Student: The target is the divalent-cation tolerance protein CutA: MVEEADEPVFIYTTFATREAAAQVGGQLVEERVAACVNIYPGMVSIYSWEGTLEQAEEVGMLVKTRRARAEEAVAALERLHPYDTPAVLVIPTSGGSDNYRRWIKAMTEPAAEPPAAMEPGSESGPDGP

The starting nanobody is: QVQLQESGGGLVQPGGSLRLSCAASGFTIRDLAMSWVRQAPGEGREWVSAIRRYTGNTRYADSVKGRFTIARDNVKNTLYLLMDSLKSDDTAVYYCARNLRKNDEDISRAIWGQGTQVTVSS

Folding the sequences together gives this model.
């Protein structure tokens, strides 16, 4: 059973370019506040900004993380994002594949310490095939 | 009427420091994204730094990161650029700008001040 704090959440955000999305998304994964990001180019956005109706091509990005890391991921997005007021919206999930949810948890925990070196003459864990 | 008035420029030696000020009138500086932009002789305008509305989150061009600090005084309605470790490449006219694009680095639409000259030479 997946604990509530470990339930996956998406964070939706948008960028002007694929390059900006990849740079910010890569940093979120490196900081382990996201398990992965999906980047969707080819989006047309229509919005009003500072009194002007604008139409622009943008890139969508979906950040996959878990509830326990969502606040940190939002803070990192706001710090790293090139927009004045970026779209950063947390979307809860109501379930999903058990193995995928476990993977998201594993990728969003602190990096594991290296395993201890094996002592000379000792048999390591499972042998063979 | 919206006005931006820069000051604090001057001549400084390499490694020196300056503080630029931008007095804003006609709007509340906290409610908008504000930027510093510079233009070196014979060059186009280059985005330097931005501070975001409300939160005050800051961003910097790579060329100035770690040396420059943007700051906002909401009581005086004034934007600052604190420049340390100045180099000859920092010689430019510095503009305070009210950015009218949602991307901090997109300076294609803004309300500009008149600029203040910064000259770094030995």
């Amino acid at each position: 059973m997946v604990e509530e704090a470990d339930e996956p959440v998406f964070i939706y955000t948008t960028f002007a370019t694929r390059e900006a999305a990849a740079q910010v998304g890569g940093q979120l994964v490196e900081e382990r506040v996201a398990a992965c990001v999906n980047i969707y180019p080819g989006m047309v956005s229509i919005y009003s900004w500072e009194g002007t109706l604008e139409q622009a091509e943008e890139v969508g990005m979906l950040v996959k993380t878990r509830r326990a890391r969502a606040e940190e991921a939002v803070a990192a997005l706001e710090r790293l994002h090139p927009y004045d007021t970026p779209a950063v919206l947390v979307i809860p999930t109501s379930g999903g594949s058990d193995n995928y949810r476990r993977w998201i948890k594993a990728m969003t925990e602190p990096a594991a310490e290296p395993p201890a070196a094996m002592e000379p003459g000792s048999e390591s864990g499972p042998d063979g095939p | 009427q919206v006005q931006l008035q820069e000051s604090g420029g001057g001549l400084v030696q390499p490694g020196g420091s300056l503080r630029l000020s931008c007095a804003a009138s006609g709007f509340t500086i906290r409610d908008l994204a504000m930027s510093w932009v510079r233009q070196a002789p014979g060059e186009g305008r280059e985005w330097v730094s931005a501070i975001r509305r409300y939160t005050g989150n800051t961003r910097y061009a790579d060329s100035v990161k770690g040396r420059f600090t943007i700051a906002r005084d909401n009581v005086k309605n004034t934007l600052y650029l604190l420049m340390d470790s100045l180099k000859s490449d920092d010689t430019a006219v510095y503009y305070c700008a009210r950015n009218l694009r949602k991307n901090d680095e997109d300076i294609s639409r803004a309300i500009w001040g008149q600029g203040t000259q910064v000259t770094v030479s030995s």

Tutor: Every structure and every effect on binding here is computed, not measured.

Student: Numbering each chain sequentially, what does R52M/N103I do to the nanobody?

Tutor: In CDR2, R52 hydrogen-bonds to the target backbone at E78, H81 and Y83 and rests against D84. In CDR3, N103 contacts CutA's Y83. The mutant is a poorer predicted binder than the start. It has no reliable pose, and this pair alone cannot tell us which mutation is responsible.

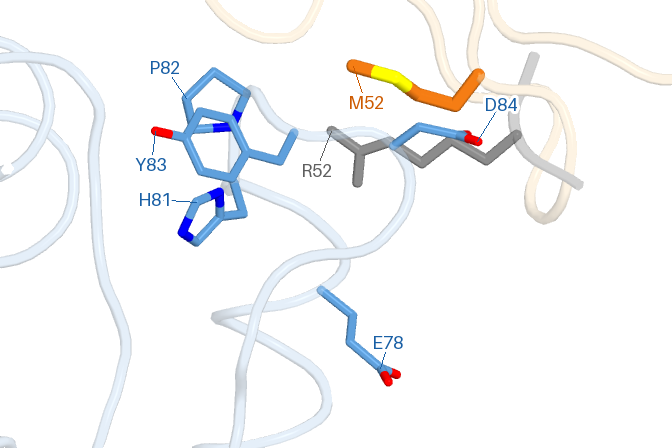
R52M near target E78, H81, Y83 and D84, with the old side chain gray, the new one orange and target residues blue. Each close-up shows one of several predicted models, with close polar atoms joined by dashes; the text counts only contacts that most of the models share.

Student: What about R109Q?

Tutor: R109, in CDR3, hydrogen-bonds to the target's T52. The mutation is predicted to diminish binding. The new contacts are uncertain, but the shorter, neutral glutamine may fail to reach that partner.

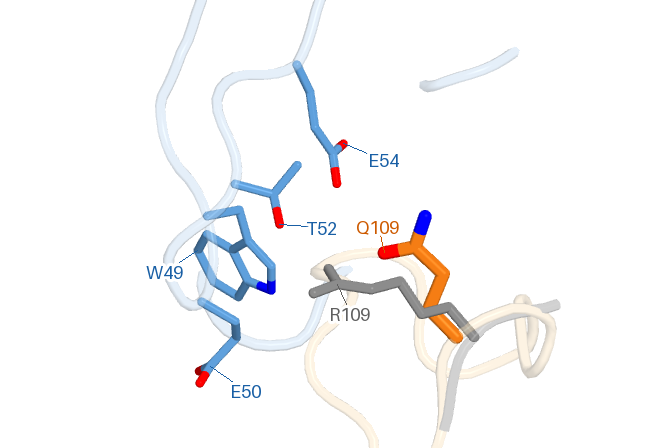
R109Q laid onto the starting pose, beside target W49, E50, T52 and E54.

Student: And A33T/R53N?

Tutor: A33 in CDR1 and R53 in CDR2 both lie against CutA's D84, and R53 forms salt bridges with it and with E50. Predicted affinity is lower. No dependable pose emerges, so crowding by threonine and a poor fit of asparagine both remain possible.

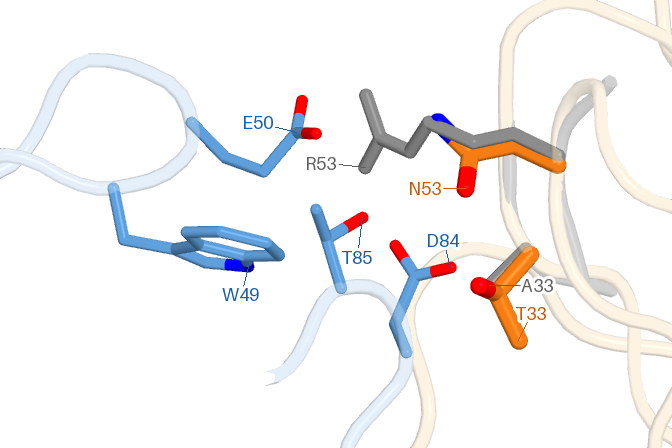
A33T/R53N superimposed on the starting pose, with target W49, E50, D84 and T85.

Student: How does R59H/R101S fare?

Tutor: R59 in CDR2 leans on the target's P82, while R101 in CDR3 makes a salt bridge with its E54. This mutant is inferior by the score. It cannot be placed with confidence, and the two effects cannot be separated.

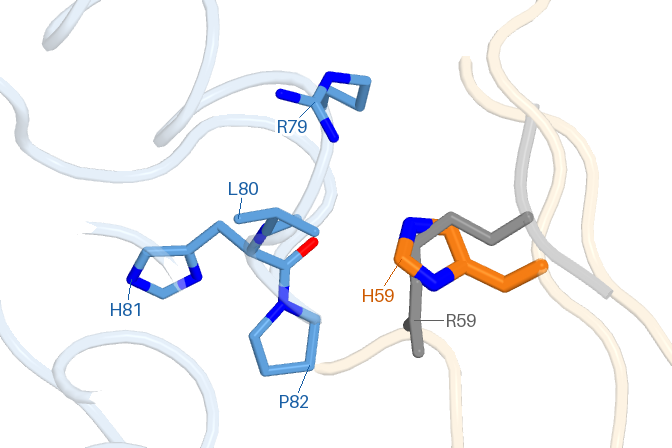
R59H beside target R79, L80, H81 and P82.

Student: What happens with R101A?

Tutor: This replaces only the arginine paired with CutA's E54, and gives a poorer predicted binder. Its binding mode is unclear. Alanine removes both the charge and most of the side chain, so either loss could matter.

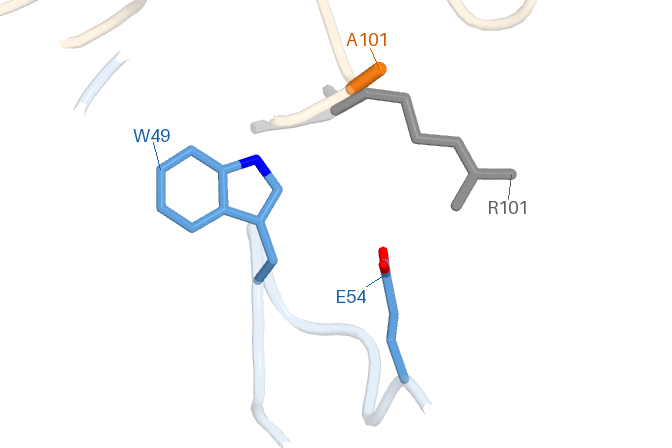
R101A with target W49 and E54.

Student: And R52M by itself?

Tutor: R52 is the residue bonded to the target backbone at E78, H81 and Y83. Predicted affinity is lower with this mutation alone. There is no trustworthy pose, but methionine's side chain cannot donate hydrogen bonds to backbone carbonyls, which is the likely cost.

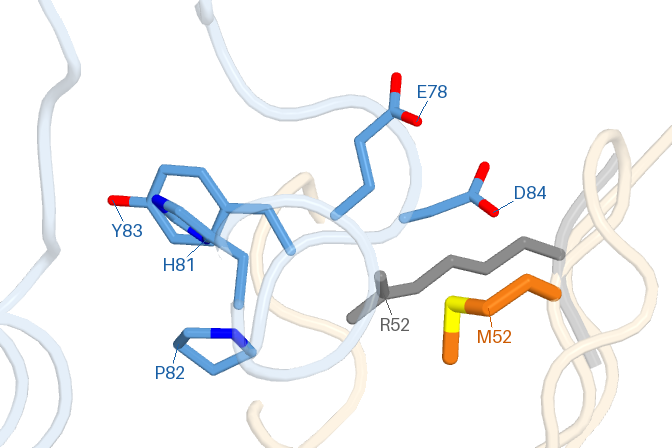
R52M among target E78, H81, P82, Y83 and D84.

Student: What does R53Y do?

Tutor: It replaces the arginine bridging the target's E50 and D84, and is predicted to diminish binding. The geometry is unresolved, though a rigid aromatic ring may fit badly beside those acids.

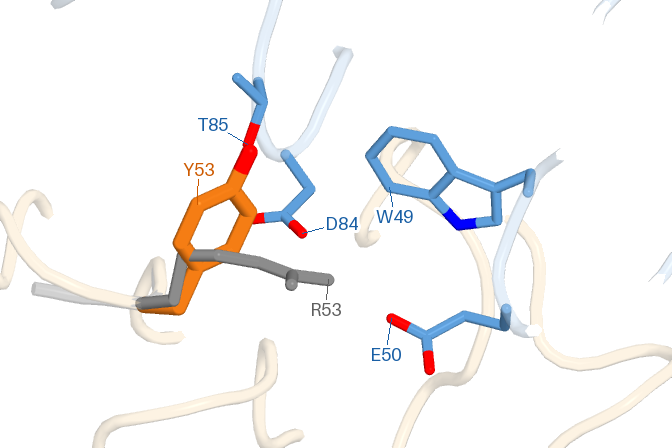
R53Y overlaid on the starting pose, near target W49, E50, D84 and T85.

Student: And L100G/R101Y?

Tutor: In CDR3, L100 lies against CutA's E50, and R101 pairs with its E54. The mutant is inferior by the score, so the starting design remains the parent. No clear pose shows why. Glycine may give up packing and loosen the loop, while tyrosine cannot form the salt bridge and may fit awkwardly.

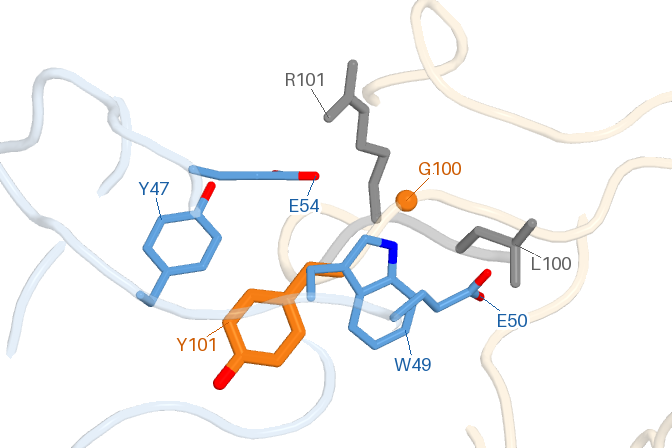
L100G/R101Y with target Y47, W49, E50 and E54.

Student: How about D104V?

Tutor: D104, in CDR3, sits against CutA's P82, and their backbones share a hydrogen bond. The mutant is a better predicted binder and becomes the parent. Valine keeps the backbone bond and now contacts the target's D84. Elsewhere, the nanobody's L32 meets target E50, and its R52 gains a salt bridge with target E78. Removing a negative charge near D84 probably relieves repulsion.

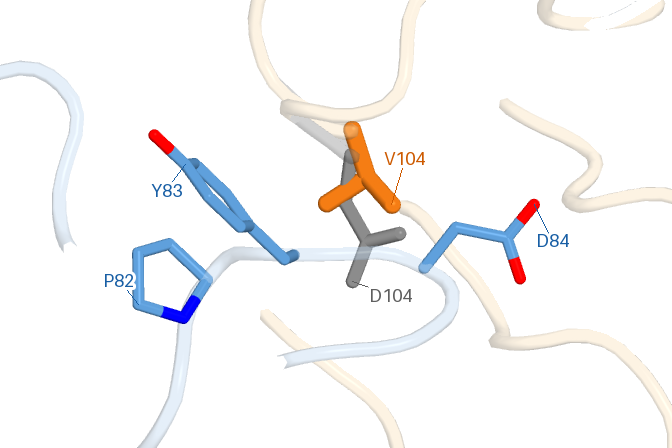
D104V next to target P82, Y83 and D84.

Student: On that parent, what does N57D/R59Y do?

Tutor: Both CDR2 residues hydrogen-bond to the target backbone, N57 at E78 and R59 at L80, and R59 also lies against H81 and P82. Predicted affinity is far lower. No convincing pose is found. Aspartate would lose asparagine's donor group and bring negative charge toward E78, but tyrosine may contribute too.

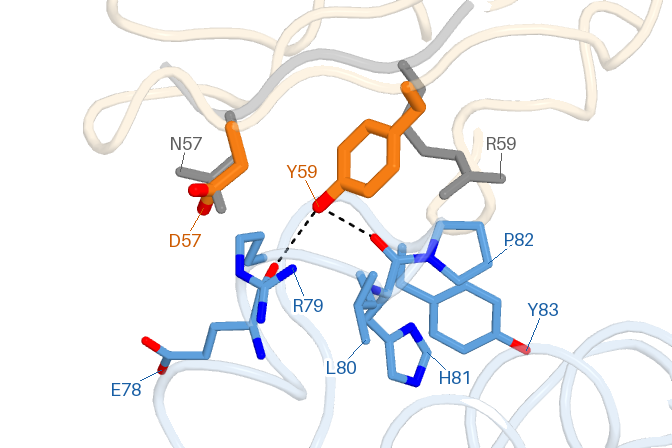
N57D/R59Y along the target stretch from E78 to Y83.

Student: And R53S?

Tutor: In the parent, R53 contacts CutA's W49 and D84 and forms salt bridges with E50 and D84. Predicted affinity is about the same, and the mutation is not kept. Serine hydrogen-bonds to D84 through both backbone and side chain, while the nanobody's L100 gains contact with target E50. These may offset the lost salt bridges, so a positive charge seems dispensable here.

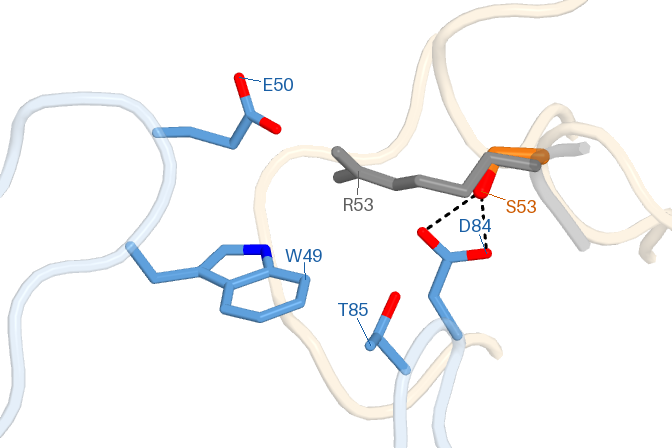
R53S with target W49, E50, D84 and T85.

Student: What about R52K?

Tutor: Besides its bonds to the target backbone at E78, H81 and Y83, R52 now has the E78 salt bridge and touches D84 and P86. The mutant is superior by the score, so R52K joins D104V in the parent. Lysine keeps those backbone bonds and lies against Y83 and D84, without the salt bridge. The backbone of the neighbouring R53 also gains a hydrogen bond to target D84. Given the methionine result, this site seems to favor a charged donor, and lysine's compact tip may fit the carbonyls more neatly.

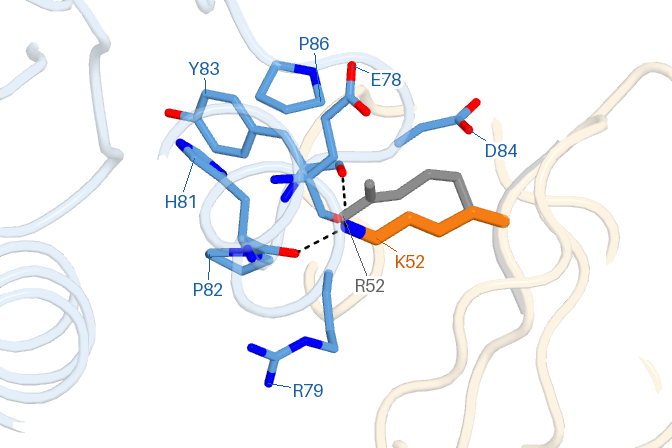
R52K amid target E78, H81, Y83, D84 and P86.

Student: How does R59Y/R101Q compare?

Tutor: R59 bonds to the backbone of CutA's L80 and rests on H81 and P82, while R101 pairs with its E54. Together the mutations are predicted to diminish binding. Tyrosine bonds to the target backbone at R79 and H81 and lies along L80, H81 and P82. Glutamine only grazes W49 and E54. Either the rearranged bonds or glutamine's sparse contact could be responsible.

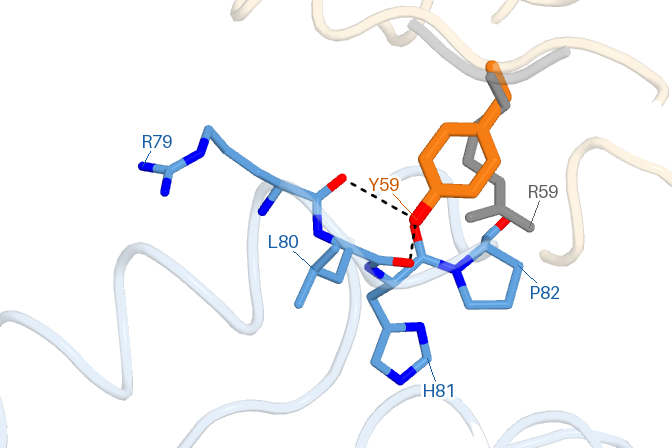
R59Y beside target R79, L80, H81 and P82.

Student: What does R30Y/L32H do?

Tutor: Both lie in CDR1, where R30 has no persistent target contact and L32 just brushes CutA's E50. Predicted affinity is higher, and both mutations pass into the parent. Tyrosine likewise makes no lasting contact, and histidine only skims E50. Elsewhere, the nanobody's R98 regains a salt bridge with target E50, and its R53 loses the backbone bond to target D84. The effect may be indirect, as the mutated residues' own contacts do not explain it.

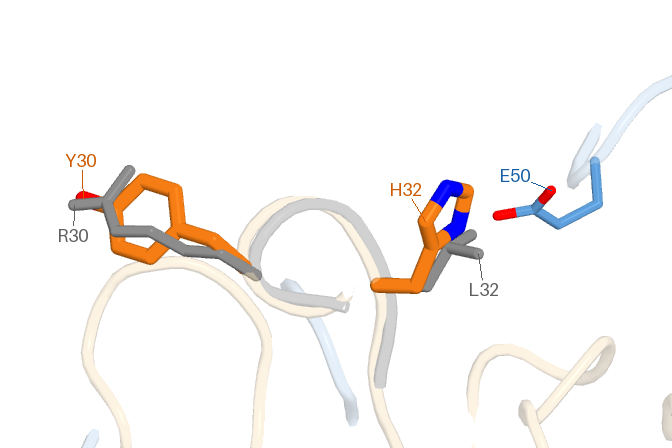
R30Y/L32H shown with target E50.

Student: And R101M?

Tutor: R101 still forms its salt bridge with the target's E54. The mutant is roughly level by the score, and the parent keeps arginine. Methionine loses the bridge and makes only glancing contact with CutA's W49. Since alanine is inferior, a long, flexible side chain may matter more than charge, although the two mutants have different parents.

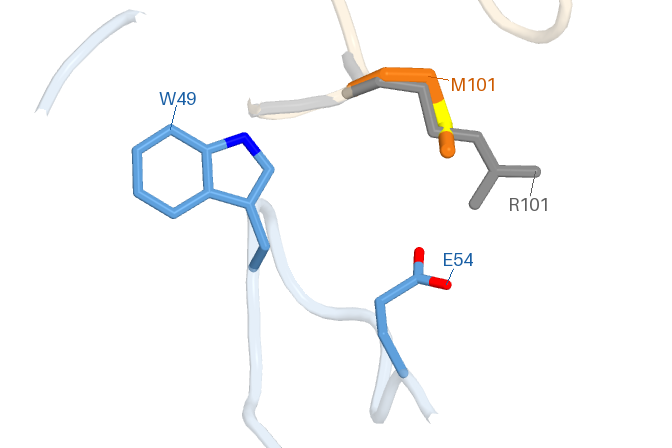
R101M near target W49 and E54.

Student: What about L100I/E105R?

Tutor: In CDR3, L100 rests against CutA's E50, and E105 scarcely reaches its P82. This is a far poorer predicted binder. Isoleucine makes a backbone hydrogen bond to target W49, while the new arginine finds no stable partner. The nanobody's R98 loses its salt bridge to E50, its R109 loses the bond to target T52, and its R59 trades packing against H81 for a bond to that residue's backbone. The branching of isoleucine near the backbone, the charge reversal or both may shift CDR3.

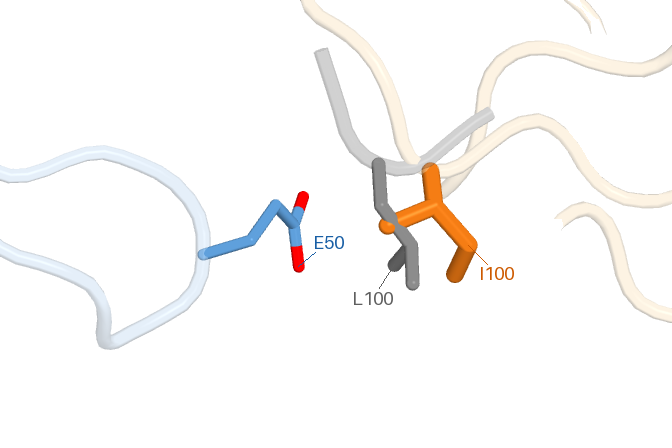
L100I beside target E50.

Student: Which design ranks highest overall?

Tutor: The one carrying R30Y/L32H/R52K/D104V. It is a far better predicted binder than the start, with a confidently modelled interface.

Its sequence is: QVQLQESGGGLVQPGGSLRLSCAASGFTIYDHAMSWVRQAPGEGREWVSAIKRYTGNTRYADSVKGRFTIARDNVKNTLYLLMDSLKSDDTAVYYCARNLRKNVEDISRAIWGQGTQVTVSS

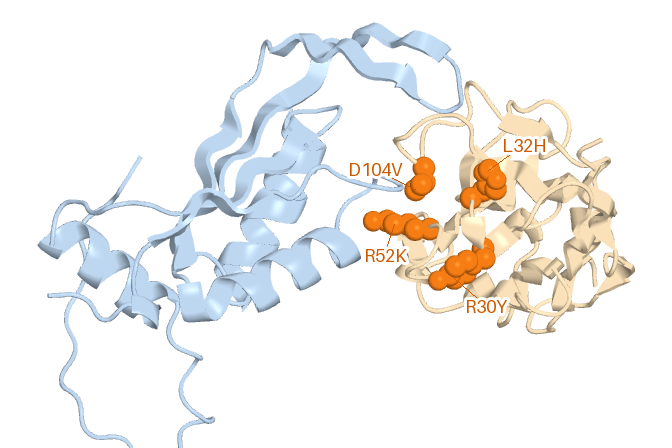
The whole final complex, with the target pale blue, the binder pale orange and side chains that differ from the start as orange spheres.

Student: So what does this target want from a binder?

Tutor: The predictions favor a binder that holds CutA's E78 to D84 stretch largely through its backbone. That calls for a charged donor at binder position 52, preferably lysine, with donors N57 and R59 alongside. A small A33, N103 and an uncharged valine at 104 supply packing around the target's Y83 and D84.

On the neighbouring acidic surface, the models pair binder R53 and R98 with target E50, where L100 also packs, and binder R109 with target T52 and E54. The binder's K102, never varied, lies against target Y47, W49 and Y83, pairs with E58 and bonds to the D84 backbone. Not every salt bridge appears necessary, since serine at 53 and methionine at 101 are tolerated.

In the binder, the predictions also favor R30Y/L32H as a pair. They disfavor methionine at 52, tyrosine at 53, alanine at 101, aspartate at 104 and glutamine at 109, and most strongly the combinations N57D/R59Y and L100I/E105R.